Researcher: A leucine on a helix of malonate decarboxylase acyl carrier protein meets two helices of a 75-residue minibinder.

The target sequence is MTKKSLNTLHFEFKAEQLKEPIDIDFHFGVVGSGDMEVLIHPKKNSNKAEFKVVTPVTGFEHVWEKVLQKFVNESGVHDVLFEINDNNATPAVVSLRLYQSIGELAAAGKEGE

The starting binder is DEEYIEEQIFDLAKKARSLKEVVNGLKDMFFIFILDIKNEEDLKVIKRILEGVKKKDPKFYEKNIKKAAEEFLAQ

Structure prediction before any mutation:
């Protein structure tokens, strides 16, 4: 078993169709084994979705890119920075938690109405 | 690696909160690893993987995965 330091990856994507700007800060999830937490920060007028991924795993930047690009294109989120603290989440869990995070954020906004 | 994909399906089903999330998770996972679900050869691989999941834990599959897999394959 190899114990590795954390690595920081940066990505940015512009959705093919911009749908929902993010305008509130939000926190979702936990850094448990095989899981990740998501911190959502508004970036007004950036017209893109940015990602800062902190992960113990190296060499999988292309998998991160595919998962995140698909998420951005499908959700249409923009004007946002996602800060991801990963602890060996699988690609399926990464996708799941990202969709859950924006769903929970949307629900939180509705409660404030 | 089909066994790795099988493990991801179990993990997805454990962490999802709804049938819709399992269906969507299957779509994402197979998109990432197989790319073209409309191809007959890819469909055979997908069905083989799902059968592998069923064989590993039939009760968990029946309770948590089967309906989502059926909805996913119907698309």
């Amino acid at each position: 078993m190899t114990k590795k330091s954390l690595n920081t990856l940066h990505f940015e994507f512009k959705a093919e169709q911009l749908k929902e700007p993010i305008d509130i800060d939000f926190h979702f999830g936990v850094v448990g084994s095989g899981d990740m937490e998501v911190l959502i920060h508004p970036k007004k007028n950036s017209n893109k979705a940015e990602f800062k991924v902190v992960t113990p795993v190296t060499g999988f930047e292309h998998v991160w890119e595919k998962v995140l690009q698909k998420f951005v294109n499908e959700s249409g989120v923009h004007d946002v920075l996602f800060e991801i603290n990963d602890n060996n989440a699988t690609p399926a869990v990464v996708s799941l938690r990202l969709y859950q995070s924006i769903g929970e954020l949307a629900a939180a906004g509705k409660e404030g109405e | 690696d089909e066994e790795y994909i099988e493990e991801q399906i179990f993990d997805l089903a454990k962490k999802a909160r709804s049938l819709k999330e399992v269906v969507n998770g299957l779509k994402d996972m197979f998109f990432i690893f197989i790319l073209d679900i409309k191809n007959e050869e890819d469909l055979k691989v997908i069905k083989r993987i799902l059968e592998g999941v069923k064989k590993k834990d039939p009760k968990f599959y029946e309770k948590n995965i089967k309906k989502a897999a059926e909805e996913f394959l119907a698309q």

How are its variants judged?

Modeller: Every structure and outcome here is computed rather than measured, with each effect drawn from a comparison of predicted interfaces. Each trial makes substitutions in the best binder so far, the template, and is compared with it.

Researcher: What do K15->Q and E21->N do together?

Modeller: They are predicted to be very damaging. In the template, K15 on the binder's first helix lies against target D35, V93 and R97, while E21 on its second helix touches target L96 and hydrogen bonds to Q100. The variant has no reliable pose, and the two effects cannot be separated.

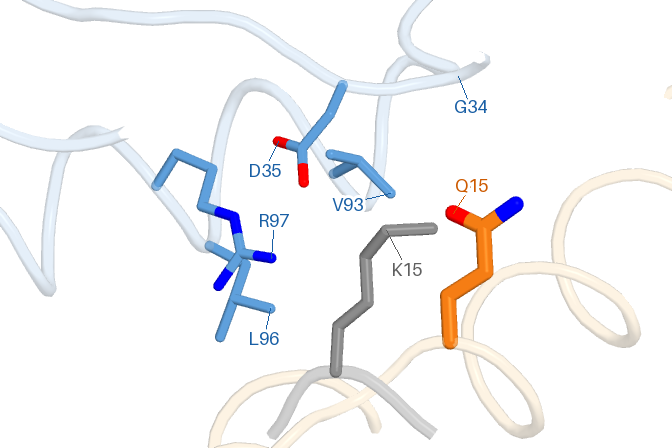
K15->Q overlaid on the template's pose near target D35, V93 and R97, with the old side chain gray, the new one orange and target residues blue. Here and below, any dashes link polar atoms that lie close in one sampled model; a bond that most other predictions lack is treated as absent in the text.

Researcher: And K15->L with F33->N?

Modeller: That pair is computed to be unfavorable. Leucine removes a positive charge beside target D35, and asparagine replaces a ring that grazes target P91. Either could matter, but the binder's placement is uncertain.

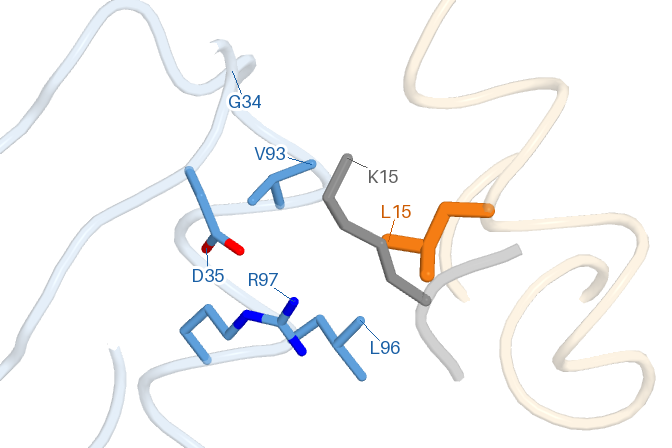
K15->L beside target D35, V93 and R97.

Researcher: What about E21->V alone?

Modeller: It is predicted to be severely damaging, and no dependable pose emerges. A short, branched valine presumably cannot reach across target L96 as glutamate does, and its side chain cannot hydrogen bond to Q100.

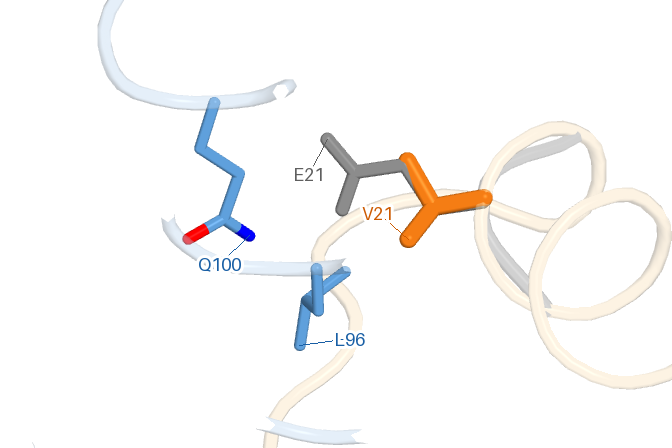
E21->V overlaid on the template's pose, with target L96 and Q100.

Researcher: How does R17->M fare with F33->L?

Modeller: The result is computed to be unfavorable. From a binder loop, R17 rests on target F28 and forms a salt bridge with E104. Methionine cannot supply that charge, a plausible cost, though the pose is unresolved and binder F33 changes too.

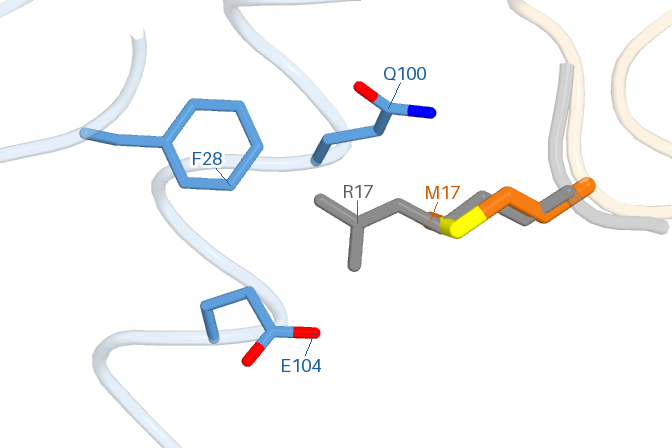
R17->M near target F28, Q100 and E104.

Researcher: What happens with Y4->T, in the first helix?

Modeller: This substitution is predicted to be highly damaging. The tyrosine only brushes target P91, and the variant cannot be placed with confidence, so the contacts do not explain the loss.

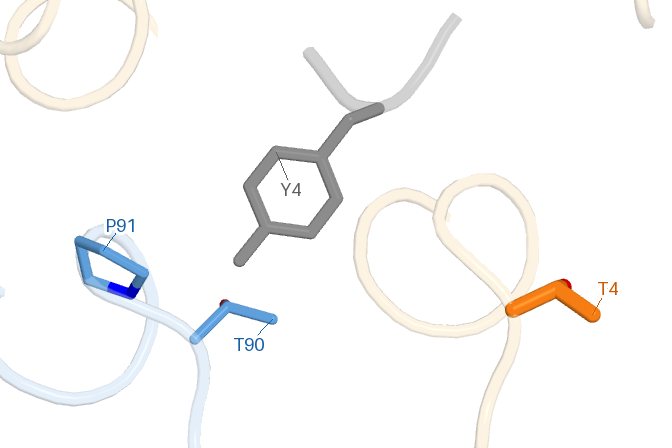
Y4->T overlaid on the template's pose, with target T90 and P91.

Researcher: Suppose A16->R, E21->W and D28->L come together.

Modeller: They are computed to be strongly unfavorable, with no clear pose. Binder D28 normally pairs with target K70 and hydrogen bonds to S95, and leucine can do neither. The trial also replaces the glutamate that bonds to target Q100 and puts a long arginine where alanine skims target L96, so several causes are possible.

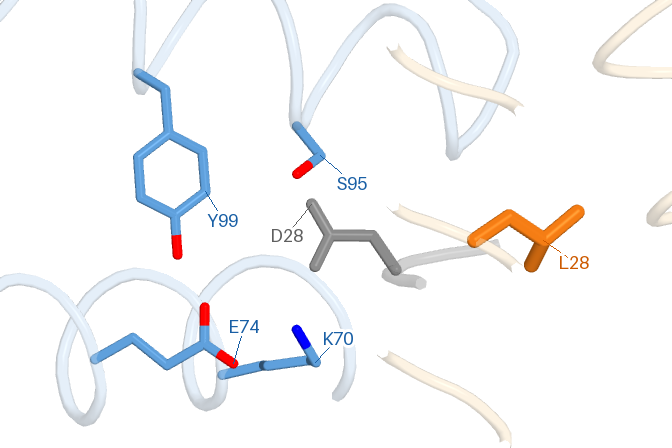
D28->L overlaid on the template's pose, with target K70, E74, S95 and Y99.

Researcher: And Y4->N, E21->G and F33->M?

Modeller: This set is predicted to be very damaging and leaves the pose undetermined. Glycine offers no side chain to target L96 or Q100, and both binder rings near target P91 are gone. That fits the losses from changing binder position 4 or 21 alone.

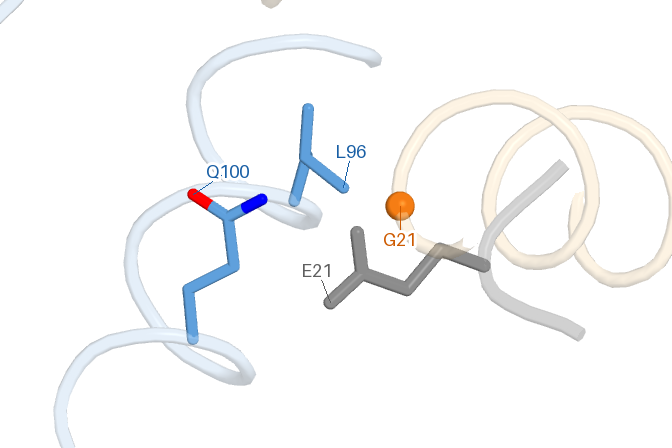
E21->G overlaid on the template's pose beside target L96 and Q100.

Researcher: What of Y4->L, K15->E and I32->L?

Modeller: Together they are computed to be markedly unfavorable. Glutamate might repel target D35, the tyrosine is lost again, and leucine reshapes the side chain that meets target V67. Without a trustworthy pose, these remain inferences.

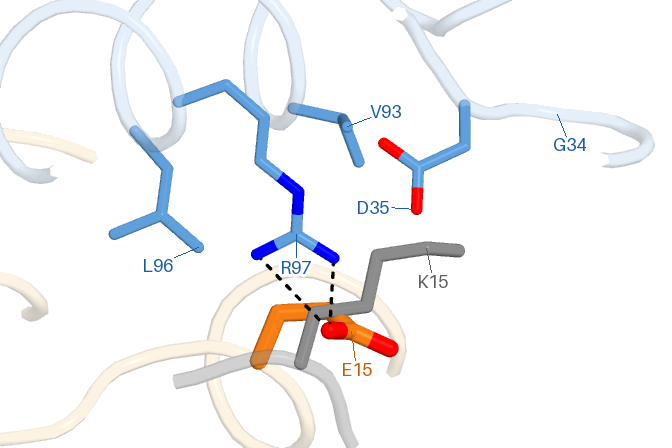
K15->E near target D35, V93 and R97.

Researcher: How about K15->H, D28->N and F31->Y?

Modeller: The combination is predicted to be advantageous and becomes the template. H15 keeps target V93 and R97 but leaves D35. N28 gives up the salt bridge to target K70, yet still touches it and hydrogen bonds to S95, while Y31 lies on that lysine as phenylalanine does. Removing a negative charge near target E74 may help, although no substitution is isolated.

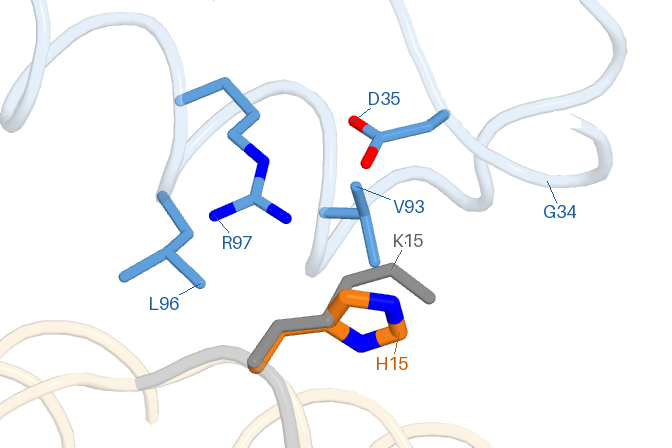
K15->H beside target D35, V93 and R97.

Researcher: From that template, what do A16->I and E21->N give?

Modeller: They are computed to be very unfavorable, with no settled pose. Asparagine is polar but shorter than glutamate, so it may fall short of target Q100. Isoleucine could also crowd the binder loop against target L96.

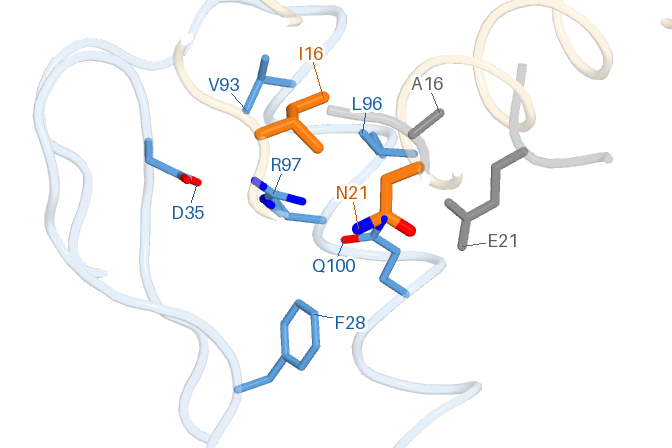
E21->N and A16->I overlaid on the template's pose near target L96, R97 and Q100.

Researcher: And R17->Y, N28->W and I32->M?

Modeller: That trial is predicted to be severely damaging. It removes the side chains that bond to target E104 and S95, and alters the one lying against target K66 and V67. Tryptophan may be too bulky here, but the new contacts cannot be assigned reliably.

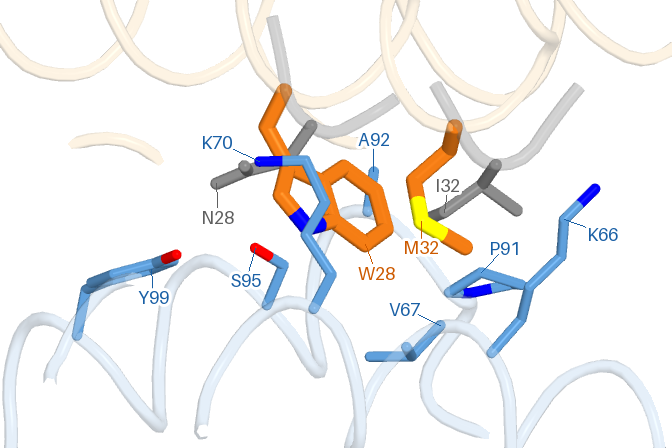
N28->W and I32->M among target K66, V67, K70 and S95.

Researcher: What does Y31->E do by itself?

Modeller: It is predicted to be tolerated, ranking about level, so the template keeps Y31. Glutamate still lies against target K70 and adds a salt bridge to it. However, it sits near target E74, and binder K27 now approaches target K70, so repulsion may cancel the attraction.

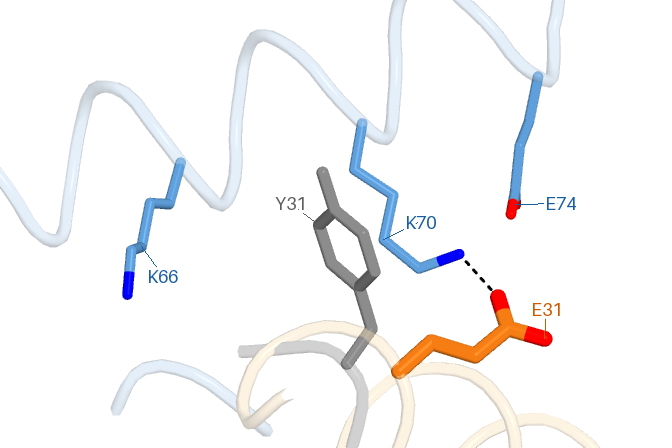
Y31->E with target K66, K70 and E74.

Researcher: How do D11->H and I32->W compare with the template?

Modeller: They are computed to be unfavorable. H11 settles against target T90, which aspartate only grazes. W32 keeps the backbone hydrogen bond to target K66 and the contact with V67, and trades packing against K66 for P91, A92 and S95. The wider contact does not explain the loss, though the large ring may fit awkwardly.

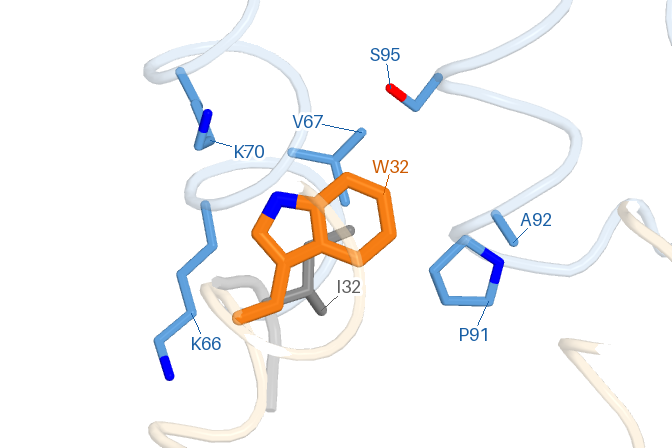
I32->W among target K66, V67, P91, A92 and S95.

Researcher: What about Q8->L with M29->Y?

Modeller: The pair is predicted to be highly damaging, and no convincing pose remains. Binder Q8 touches target T90 and P91 and hydrogen bonds to the backbone of A92, which binder M29 also contacts. Leucine cannot make that bond, and tyrosine may crowd the same spot.

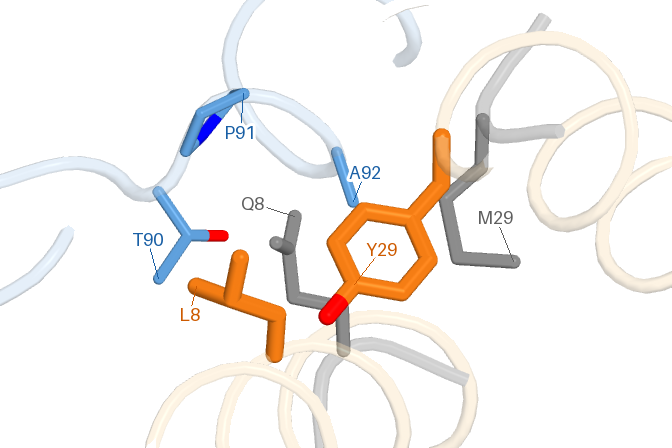
Q8->L and M29->Y near target T90, P91 and A92.

Researcher: And E21->S alone?

Modeller: Serine is computed to be strongly unfavorable, leaving the binder's position in doubt. It can form hydrogen bonds but is probably too short to cover target L96 and reach Q100. Polarity alone seems insufficient here.

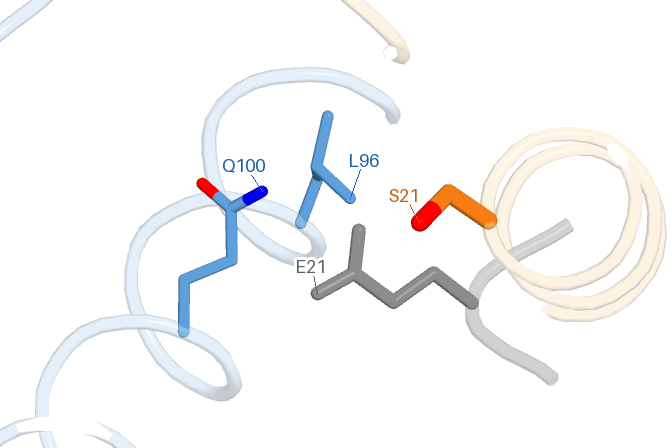
E21->S beside target L96 and Q100.

Researcher: What comes of Q8->L, D11->E and Y31->F?

Modeller: They are predicted to be tolerated, with little net change, and the template stays. L8 keeps target T90 and P91 without the bond to A92, E11 leans on target T90, and F31 retains target K70. Elsewhere, binder L12 loses target L96, while binder M29 and I32 gain target P91 and K70 respectively. This casts suspicion on M29->Y in the earlier pair, though the other substitutions here could be compensating for L8.

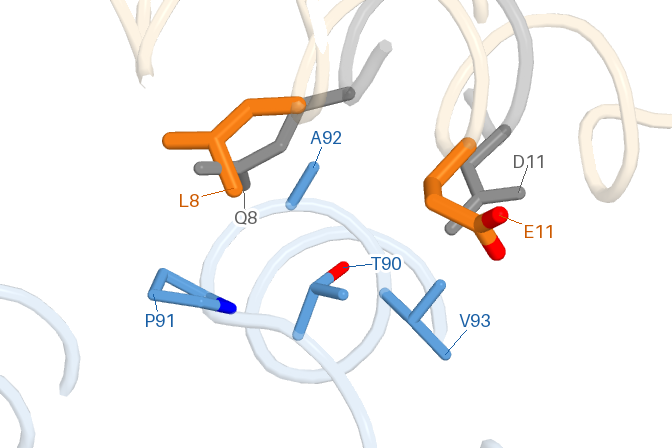
Q8->L and D11->E with target T90, P91, A92 and V93.

Researcher: How does M29->L fare, in the second helix?

Modeller: It is computed to be favorable and is carried forward. Leucine touches target A92 more lightly than methionine does, so the contacts do not account for the gain. Perhaps a less flexible side chain steadies the helix.

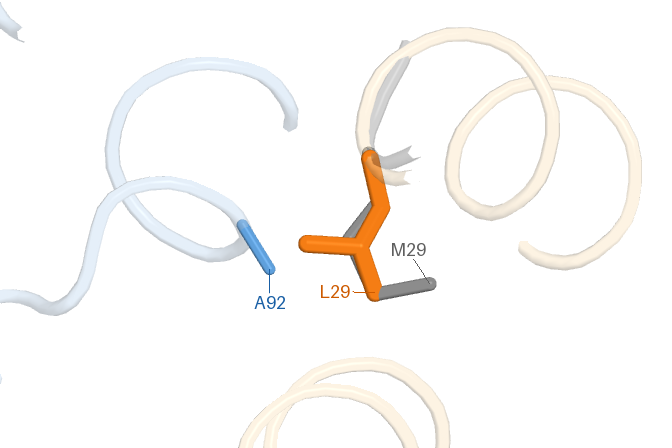
M29->L beside target A92.

Researcher: And H15->K with I34->G?

Modeller: These are predicted to be advantageous, and both enter the template. K15 keeps target V93 and R97, while its backbone hydrogen bond moves from target R97 to Q100. In a binder loop, G34 only skims target K66, like the isoleucine it replaces. Target P91 gains binder I32 and loses binder Q8, suggesting a small shift that either substitution could cause.

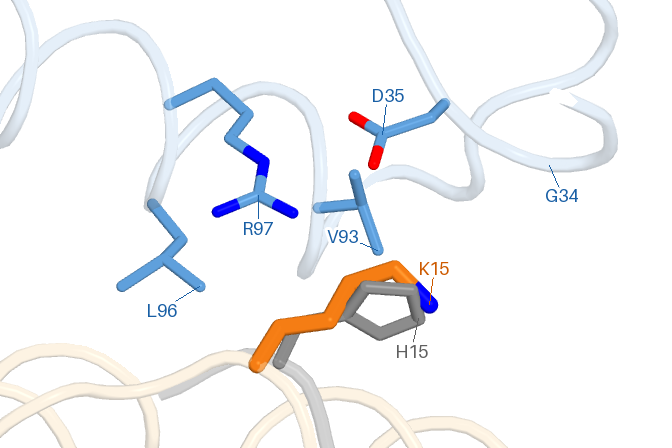
H15->K near target V93, L96 and R97.

Researcher: Which design ranks highest overall?

Modeller: That template does, carrying D28->N, M29->L, F31->Y and I34->G, with lysine again at position 15. It is computed to be far more favorable than the start, with a confidently predicted interface.

Its sequence is DEEYIEEQIFDLAKKARSLKEVVNGLKNLFYIFGLDIKNEEDLKVIKRILEGVKKKDPKFYEKNIKKAAEEFLAQ

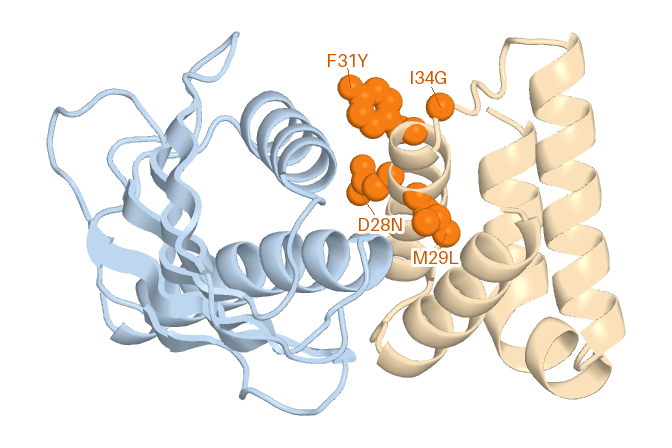
The whole final complex, with the target pale blue, the binder pale orange and side chains that differ from the start as orange spheres.

Researcher: What does this target want from a binder?

Modeller: The predictions most clearly favor glutamate at binder position 21, spanning target L96 and bonding to Q100. They also favor keeping binder Y4, for unclear reasons, and leucine over methionine at 29.

The rest draws largely on contacts and combined substitutions. The preferred binder sets L12 on target L96, the long K15 side chain on target V93 and R97, and a positive R17 by target E104. Neutral N28 bonds to target S95, and a medium-sized hydrophobic I32 meets target V67 and P91. Binder Q8 bonds to the backbone of target A92 but seems replaceable in some settings, while position 31 accepts a ring or glutamate against target K70.

The predictions argue against shortening binder E21 and, more tentatively, against bulky rings at binder positions 28, 29 and 32 or a negative charge at 15.